# Tuning an antibody Fv against a response regulatory domain

The site on this target, a bacterial response regulatory domain-containing protein, posed a problem of mixed chemistry. Its helices displayed leucines and alanines among acidic and neutral polar groups, so a binder had to cover hydrocarbon while leaving the polar atoms either hydrogen-bonded or in water.

Target sequence: MQIGVDSQRSIENKRVFVVESDEINSMGLQFMLADENETHVLSSVSAAIDKSQAWPPHLVLLGIGLIRSEGATLINLIKAAMNNVRILLVCDSADDSAVKAALAQGADGTLLTPLRIETVRRKVDSALGRAVPISIPVVRS

Starting Fv: VH: QVQLQESGPGLVKPSQTLSLTCSFSGFPLNNALESIGWIRQPSGKGLEWLAHIYARGVKFYNPSLKSRLTISKDTSKNQVSLKITSVTAADTAVYFCAHYQKKLSAADYWGQGTLVTVSS VL: DIQMTQSTSSLSASVGDRVTITCRASQSIYNYLNWYQQKPGKAVKLLIYYASSLQSGVPSRFSGSGSGTDYTLTISSLQQEDFATYFCQQGLSSPYTFGQGTKLEIK

Predicted structure:
């Protein structure tokens, strides 16, 4: 249950890049996130870096397939090119060596496939520093 | 054909600034993931990475030398430059420029190198 | 910084020998390990990238293996032109550090 829309969150929209080679995942992420964020789908890391010069993102959702093809050094490059950006890796397993290398390079977390709207929104909100929805705690021992 | 050629002063006096230029051809350095870097090798010693610059101007420096290094590029001339301030005899080395693969930080093409001697 | 160690500074071998050169990283580098060949007066040549991928134009007698912190360059049948110094380099994070080198000499 959402209580007090915008009273518990930042009033500023956040800019999110979806950089994912899998079209189903990229369209799904755009659908899940466009309502609460300014979301752009970019076909490559090179295109994302170019766009970021005029339109810097707060968050990049990066498909693990791009790490496998371009290397984990992309994480350092993205962090250097995009000031204060957070990076979540879109992947099917946290145990993948490409995922581990990217986390060692400073990626901020993962979004595991299959993508679920509730999980995606929660992880994106956390990466952006948004407050969670208010709930009434049950005090037990 | 990928080609890189270093040029430099040959001899530099202590405390001066060493300036090096890498002229390159056979690749346009227009992909945001491509970079050119500098590596040096003192006589009879190993290789030391110094800096590199990506096509969009993102720069990385060896932290041990960062305060003395400046890397820059002139895309209209296909050139990358390195400056090292306040040189000492420890900066005497062969200096190489290299093209880095857009992935994996592998230096896939190297210049022949240019010797710089720091001597009074 | 990630330190790269090549514990053997020099090796002697004969043409036709199988040669193995080792490299150890101070922490896991997830196969971001490259091998280079240097001959005096010549440009440095990339041989192997990503631990085991052969660079275009490099003879198939060269191969790379390893994982984690421990990596190996192998020359399956040494040729006259293979007498050189070999360096490993980690490509995971800057500064992109090199091993000290292993000089391969004629026995």
């Amino acid at each position: 249950m959402q209580i007090g829309v915008d009273s518990q969150r930042s009033i500023e929209n956040k800019r999110v890049f979806v950089v994912e080679s899998d079209e189903i995942n990229s369209m799904g992420l755009q659908f899940m996130l466009a309502d609460e964020n300014e979301t752009h789908v970019l076909s490559s890391v090179s295109a994302a870096i170019d766009k970021s010069q005029a339109w810097p993102p707060h968050l990049v959702l990066l498909g693990i397939g791009l790490i496998r093809s371009e290397g984990a050094t992309l994480i350092n490059l993205i962090k250097a090119a995009m000031n204060n950006v957070r990076i979540l890796l879109v992947c099917d397993s946290a145990d993948d060596s490409a995922v581990k290398a990217a986390l060692a390079q400073g990626a901020d977390g993962t979004l595991l496939t299959p993508l679920r709207i509730e999980t995606v929104r929660r992880k994106v909100d956390s990466a952006l520093g948004r407050a969670v929805p208010i709930s009434i705690p049950v005090v037990r021992s | 054909q990928v080609q890189l050629q270093e040029s430099g002063p040959g001899l530099v006096k202590p405390s001066q600034t060493l300036s090096l230029t890498c002229s390159f051809s056979g690749f346009p350095l227009n992909n945001a993931l491509e970079s050119i870097g500098w590596i040096r090798q003192p006589s009879g010693k190993g290789l030391e990475w110094l800096a590199h610059i990506y096509a969009r101007g993102v720069k990385f420096y060896n932290p041990s030398l960062k305060s003395r290094l400046t890397i820059s590029k002139d895309t209209s001339k296909n050139q990358v430059s390195l400056k090292i301030t306040s040189v000492t005899a420890a900066d005497t080395a062969v200096y190489f420029c290299a093209h880095y693969q857009k992935k994996l930080s592998a230096a896939d093409y190297w210049g022949q190198g240019t010797l710089v001697t720091v001597s009074s | 910084d990630i330190q790269m160690t090549q514990s053997t500074s020099s090796l002697s071998a004969s043409v036709g020998d199988r040669v193995t050169i080792t490299c150890r990283a101070s922490q896991s580098i997830y196969n971001y390990l490259n091998w280079y060949q240097q001959k005096p007066g010549k440009a440095v040549k990339l041989l192997i990238y990503y631990a085991s991928s052969l660079q275009s134009g490099v003879p198939s007698r060269f191969s790379g293996s390893g994982s984690g912190t421990d990596y190996t360059l192998t020359i399956s049948s040494l040729q006259q032109e293979d007498f050189a110094t070999y360096f490993c380099q980690q490509g995971l994070s800057s500064p992109y550090t090199f091993g000290q080198g292993t000089k391969l000499e004629i026995k």

All structures and binding outcomes here were predictions, with no measured affinities behind them. H: and L: mark the binder's heavy and light chains, and unprefixed residues belong to the target. Numbering is sequential along each chain.

At the start, the heavy chain lay against Val45, Ile49, Glu70, Leu74 and Leu77, with a salt bridge from H:Arg56 to Asp50. The light chain covered Gly71, Ala72 and the helix bearing Lys100, Ala101 and Gln105.

## 1. H:alanine 32 to serine

With H:alanine 32 to serine in place, the candidate was predicted to bind worse than the starting design. In CDR-H1, H:Ala32 had rested against Ser46 and Ile49 and hydrogen-bonded to Ser46 through its backbone. Serine kept Ile49 and a hydrogen bond to Ser46, but lost the packing against Ser46. Its hydroxyl may not have repaid the cost of shedding water. The alanine stayed.

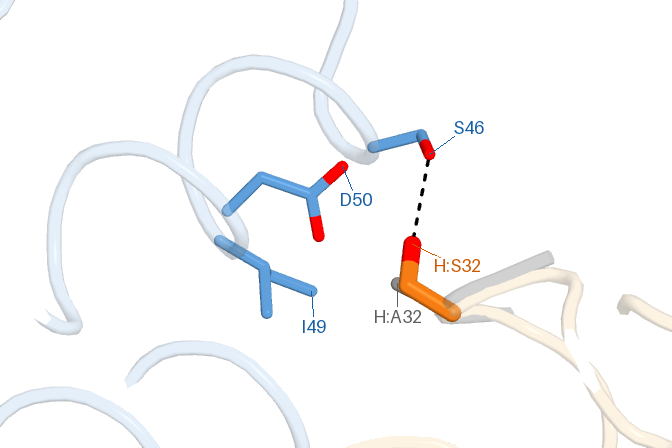
H:alanine 32 to serine beside Ser46, Ile49 and Asp50, with the old side chain gray, the new one orange and target residues blue. These views use one predicted model apiece and draw its polar contacts as dashes; the discussion ignores those that don't recur across predictions.

## 2. H:lysine 102 to leucine

The H:lysine 102 to leucine variant looked like a better binder in the model. This CDR-H3 lysine had only grazed Glu70, whereas leucine settled against Glu70, Thr73, Leu74 and Leu77. Covering the two target leucines with a branched hydrocarbon probably outweighed two losses: H:Leu33's contact with Leu74 and H:Lys103's hydrogen bond to the Ser69 backbone. This candidate became the running best.

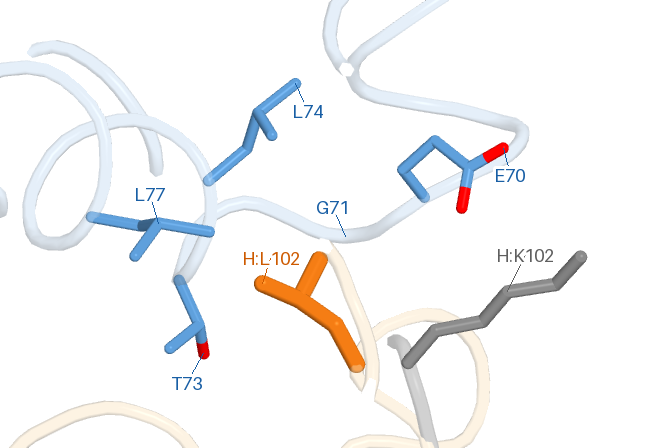
H:lysine 102 to leucine among Glu70, Thr73, Leu74 and Leu77.

## 3. Mutations at H:Arg56, H:Ser105, L:Tyr30 and L:Tyr32

For this binder, combining H:arginine 56 to tyrosine, H:serine 105 to asparagine, L:tyrosine 30 to glutamine and L:tyrosine 32 to phenylalanine severely hindered predicted binding. The Fv could not be placed reliably, leaving only the old contacts to interpret. H:Arg56 had paired with Asp50, H:Ser105 had brushed Thr73, L:Tyr30 had covered Lys100, Ala101 and Ala104, and L:Tyr32 had hydrogen-bonded to the Ala72 backbone. Losing the charge, the L:Tyr30 ring or the L:Tyr32 hydroxyl could each have hurt. None of the mutations was kept.

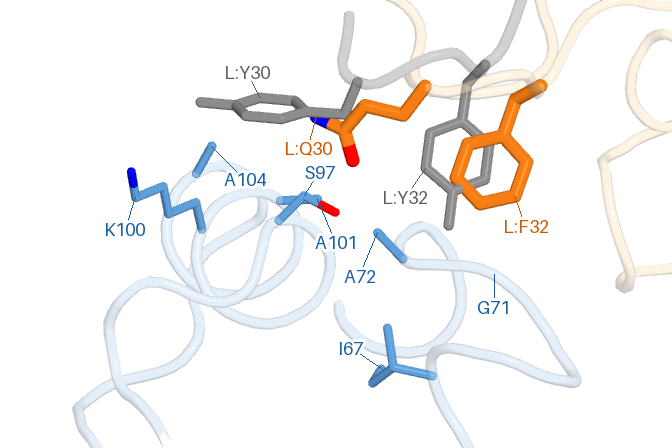
L:tyrosine 30 to glutamine and L:tyrosine 32 to phenylalanine, with Gly71, Ala72, Lys100, Ala101 and Ala104.

## 4. L:proline 95 to aspartate

The computed affinity of the L:proline 95 to aspartate variant improved over the running best. Neither residue held a lasting contact with the target, but its CDR-L3 neighbours gained some. L:Leu92 reached Ala101, and L:Ser94 met Asn76 through packing and a backbone hydrogen bond, although H:Leu102 lost Leu77. Removing proline's backbone constraint may have let the loop sit closer. The aspartate was carried forward.

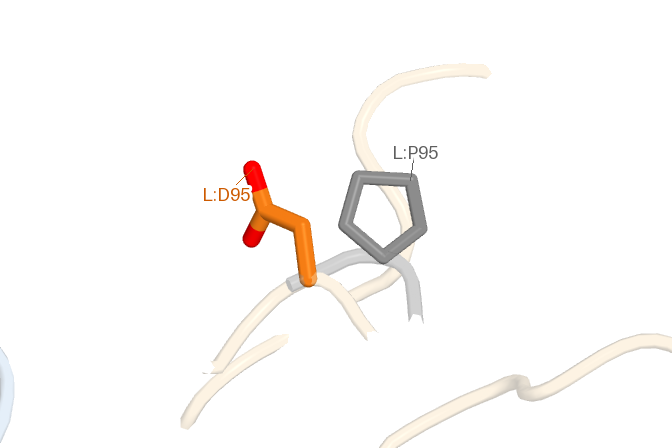
L:proline 95 to aspartate, with no target residue near enough to draw.

## 5. H:valine 58 to isoleucine

The binder bearing H:valine 58 to isoleucine was predicted to engage the target about as tightly as the running best. Both side chains lay against Leu77, Ala80 and Ala81, suggesting that valine already covered this nonpolar patch adequately from CDR-H2. A new hydrogen bond between H:Asn31 and Ser46 brought no evident benefit, and valine stayed.

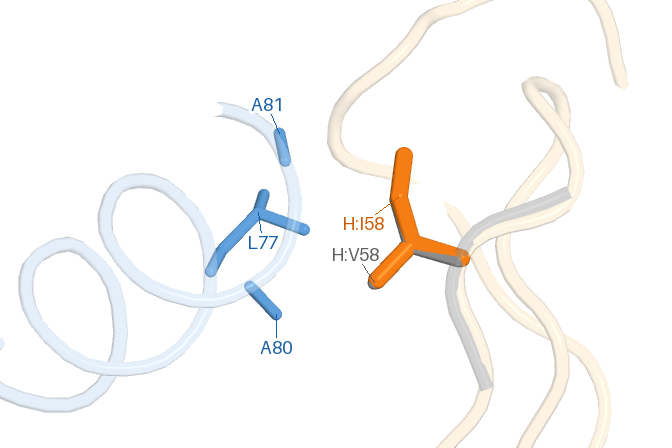
H:valine 58 to isoleucine against Leu77, Ala80 and Ala81.

## 6. Mutations at H:Asn30, H:Val58, L:Tyr30 and L:Leu92

When H:asparagine 30 to serine, H:valine 58 to isoleucine, L:tyrosine 30 to glycine and L:leucine 92 to asparagine were introduced together, predicted binding declined sharply. L:Gly30 had no side chain to cover Lys100 and Ala101, and L:Asn92 left Ala101 and Gln105, merely skimming Ala72 and Thr73. The hydrogen bonds from L:Tyr32 to Ala72 and L:Ser94 to Asn76 also disappeared. The light-chain mutations were the likelier cause, since neither H:Asn30 nor H:Ser30 held the target and H:Ile58 had been neutral alone. The candidate was dropped.

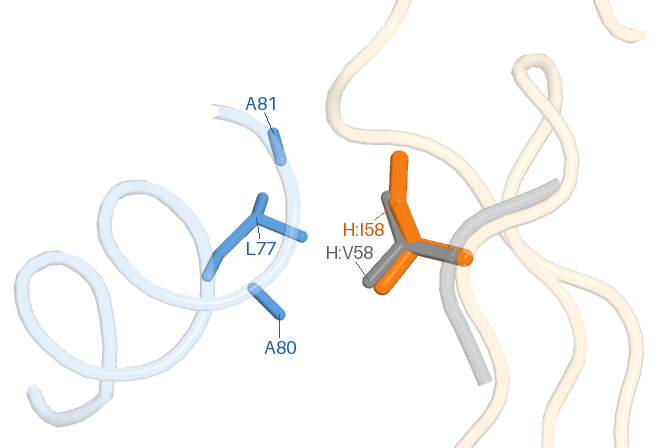
H:valine 58 to isoleucine within the combined candidate, beside Leu77, Ala80 and Ala81.

## 7. L:serine 94 to alanine

With L:serine 94 to alanine in place, the Fv was expected to bind about the same. Alanine preserved the packing and backbone hydrogen bond with Asn76, so the hydroxyl appeared dispensable. L:Gly91 and L:Leu92 gained backbone hydrogen bonds to Thr73 without a clear payoff. The running best was unchanged.

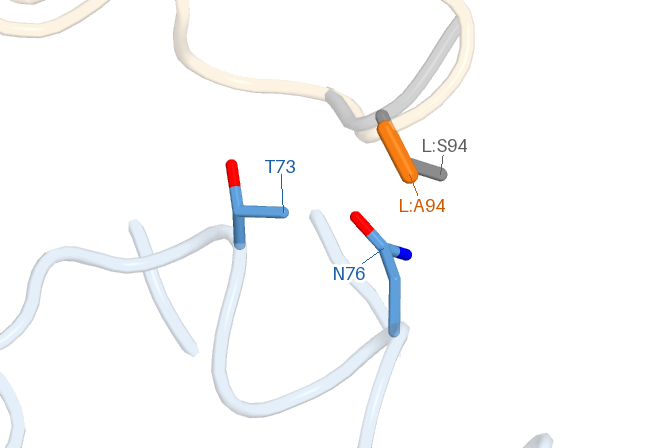
L:serine 94 to alanine near Thr73 and Asn76.

## 8. H:lysine 103 to serine

As modelled, the H:lysine 103 to serine variant looked like neither a better nor a worse binder. Lysine had leaned on Glu70 without forming a salt bridge, while serine hardly reached Ser69 and Glu70. The long, charged side chain apparently contributed little, despite the neighbouring acid. The mutation was not adopted here.

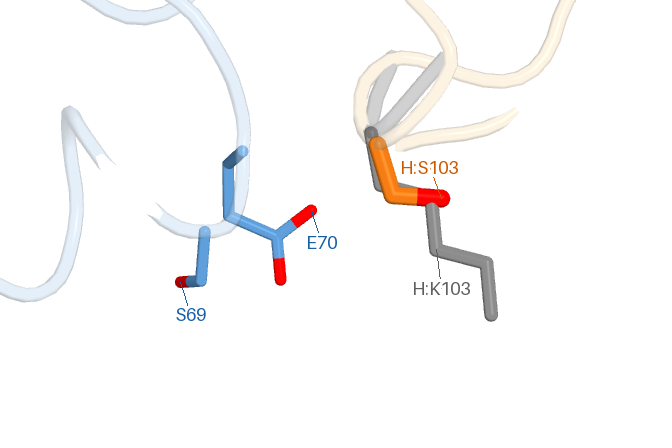
H:lysine 103 to serine near Ser69 and Glu70.

## 9. Mutations at H:Tyr100, H:Lys103, H:Ala107 and L:Ser94

For this binder, H:tyrosine 100 to phenylalanine, H:lysine 103 to serine, H:alanine 107 to glutamine and L:serine 94 to alanine together helped predicted binding. H:Ser103 and L:Ala94 behaved as they had singly, while H:Phe100 and H:Gln107, like their predecessors, made no stable target contact.

The gains lay elsewhere. H:Leu104 formed a backbone-to-backbone hydrogen bond with Ser69, H:Leu102 recovered Leu77, and the H:Ala32 backbone bonded to Ser46, though L:Tyr32 lost its bond to Ala72. CDR-H3 may have settled differently, but no single mutation could be credited. All four entered the running best.

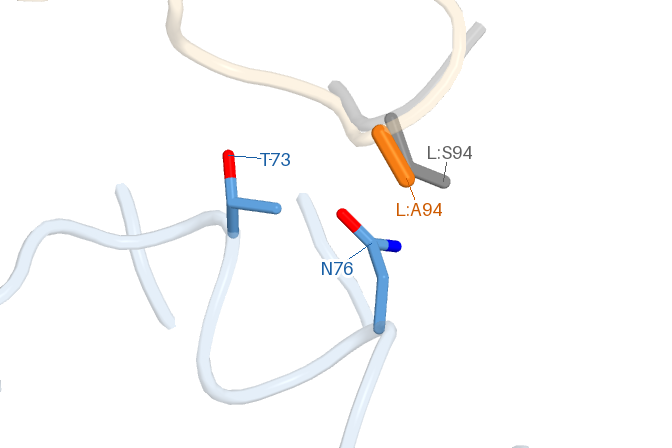
L:serine 94 to alanine within the combined candidate, beside Thr73 and Asn76.

## 10. Mutations at H:Leu33, H:Leu102, L:Tyr30 and L:Leu92

With H:leucine 33 to phenylalanine, H:leucine 102 to glutamate, L:tyrosine 30 to phenylalanine and L:leucine 92 to valine, computed affinity fell far below the running best. Both phenylalanines kept the old contacts, and H:Phe33 added Leu74. H:Glu102 hydrogen-bonded to Thr73 and the Leu74 backbone but stopped packing against Leu74 and Leu77. L:Val92 lost Ala101 and traded backbone bonds to Thr73 for one to Asn76, while H:Leu104 let go of Ser69 and Glu70. Placing a carboxylate beside leucines was plausibly costly, though its effect was not isolated. The set was discarded.

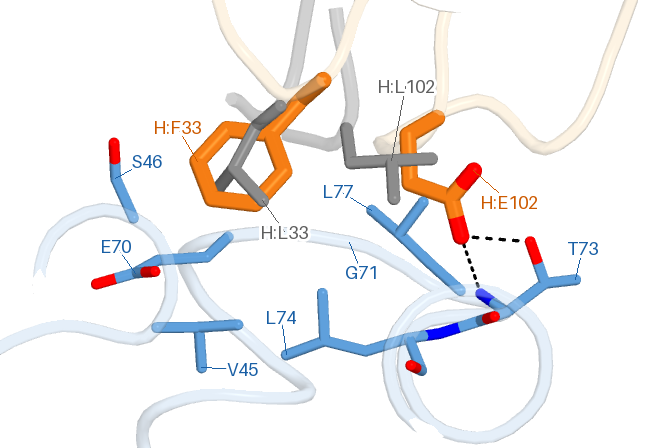
H:leucine 33 to phenylalanine and H:leucine 102 to glutamate, with Val45, Glu70, Thr73, Leu74 and Leu77.

## 11. Mutations at H:Leu33, H:Phe60, L:Gly91 and L:Leu92

The binder bearing H:leucine 33 to histidine, H:phenylalanine 60 to tyrosine, L:glycine 91 to tyrosine and L:leucine 92 to threonine was predicted to engage the target far less tightly. Its pose also changed. These positions left partners including Val45, Thr73, Ala80 and Ala101: H:His33 now met Phe31, H:Tyr60 lay against Glu38 and His40, and L:Thr92 bonded to Gln30, which L:Tyr91 grazed. Added polarity at three nonpolar contacts, or bulk in place of glycine, may have disfavored the original fit. The running best stood.

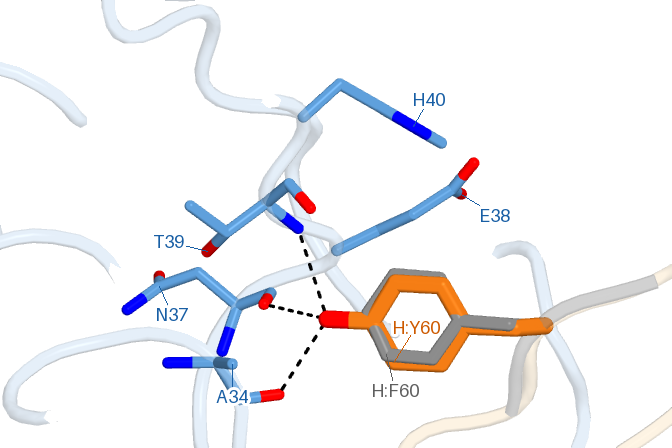
H:phenylalanine 60 to tyrosine, with the old binder laid onto the new pose near Ala34, Asn37, Glu38, Thr39 and His40.

## 12. L:glycine 91 to glutamine

When L:glycine 91 to glutamine was introduced, predicted binding held steady. The hydrogen bond to Thr73 came from the backbone and survived the added side chain, suggesting that this position did not require glycine. The mutation was not carried forward.

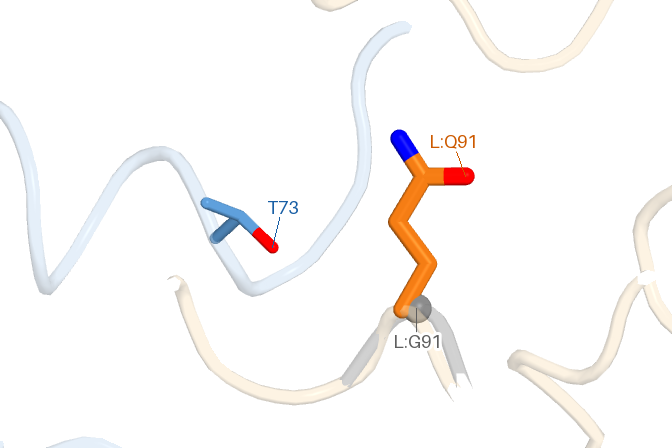
L:glycine 91 to glutamine beside Thr73.

## 13. L:serine 93 to arginine

With L:serine 93 to arginine in place, the modelled Fv bound about the same. Both residues only skirted Thr73, Asn76 and Gln105, none of which offered arginine an opposite charge. Elsewhere, H:Phe60 gained Leu77 and L:Leu92 lost Ala101. Serine was retained.

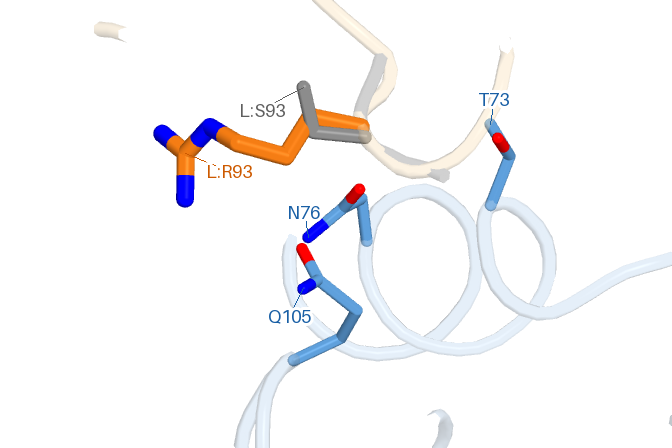
L:serine 93 to arginine near Thr73, Asn76 and Gln105.

## 14. H:alanine 55 to glycine

The H:alanine 55 to glycine variant looked, in prediction, neither better nor worse than the running best. Neither residue made a persistent target contact from this CDR-H2 position. H:Phe60 picked up Leu77 while H:Ala32 lost its backbone bond to Ser46, perhaps an even trade. Alanine stayed.

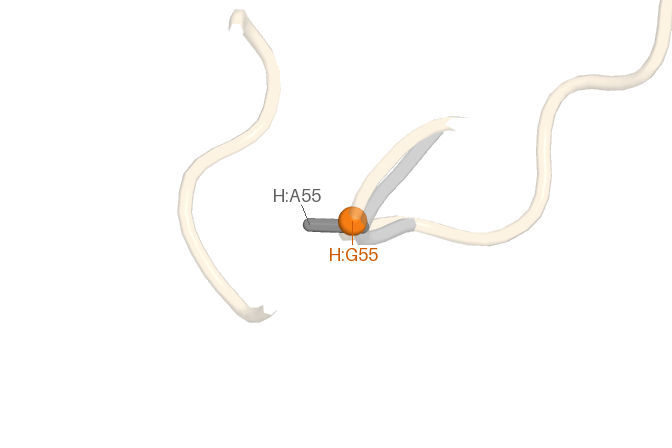
H:alanine 55 to glycine, with no target residue close enough to show.

## The final design

Candidate 9 was the overall best, with a confidently modelled interface and far better predicted binding than the start. It carried H:Phe100, H:Leu102, H:Ser103, H:Gln107, L:Ala94 and L:Asp95.

Final Fv: VH: QVQLQESGPGLVKPSQTLSLTCSFSGFPLNNALESIGWIRQPSGKGLEWLAHIYARGVKFYNPSLKSRLTISKDTSKNQVSLKITSVTAADTAVYFCAHFQLSLSAQDYWGQGTLVTVSS VL: DIQMTQSTSSLSASVGDRVTITCRASQSIYNYLNWYQQKPGKAVKLLIYYASSLQSGVPSRFSGSGSGTDYTLTISSLQQEDFATYFCQQGLSADYTFGQGTKLEIK

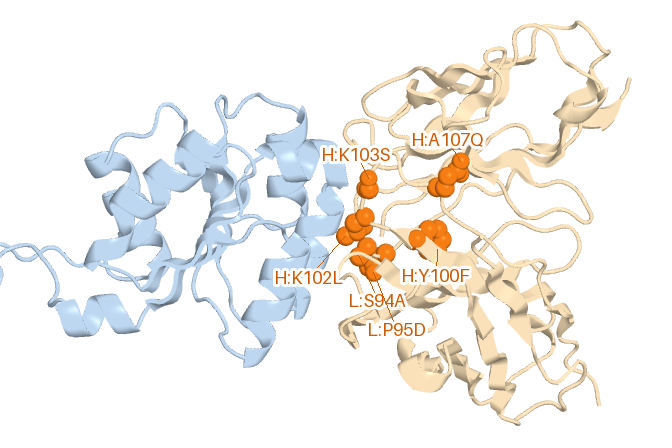
The whole final complex, with the target pale blue, the binder pale orange and side chains that differ from the start as orange spheres.

## What this target wants from a binder

The predictions favored nonpolar cover over Leu74 and Leu77, most clearly from leucine at H:102. H:Tyr54, H:Val58 and H:Phe60 extended that cover across Leu77, Ala80 and Ala81. Nearby, H:Leu33 met Val45, alanine suited H:32 better than serine, and H:Arg56 supplied a positive charge for Asp50.

On the light chain, the favored designs kept aromatic rings at L:30 and L:32 and leucine at L:92, gathered around Ala101, although these positions were only mutated in groups. Polar Ser46, Ser69, Thr73 and Asn76 were met by binder backbone, which may explain the side-chain tolerance at L:91 and L:94. Residues outside the contact surface mattered too, with aspartate preferred to proline at L:95.

The predictions disfavored combinations that shrank the nonpolar contact residues or made them polar or charged. They gave no reward for extra bulk at H:58 or a positive charge at L:93.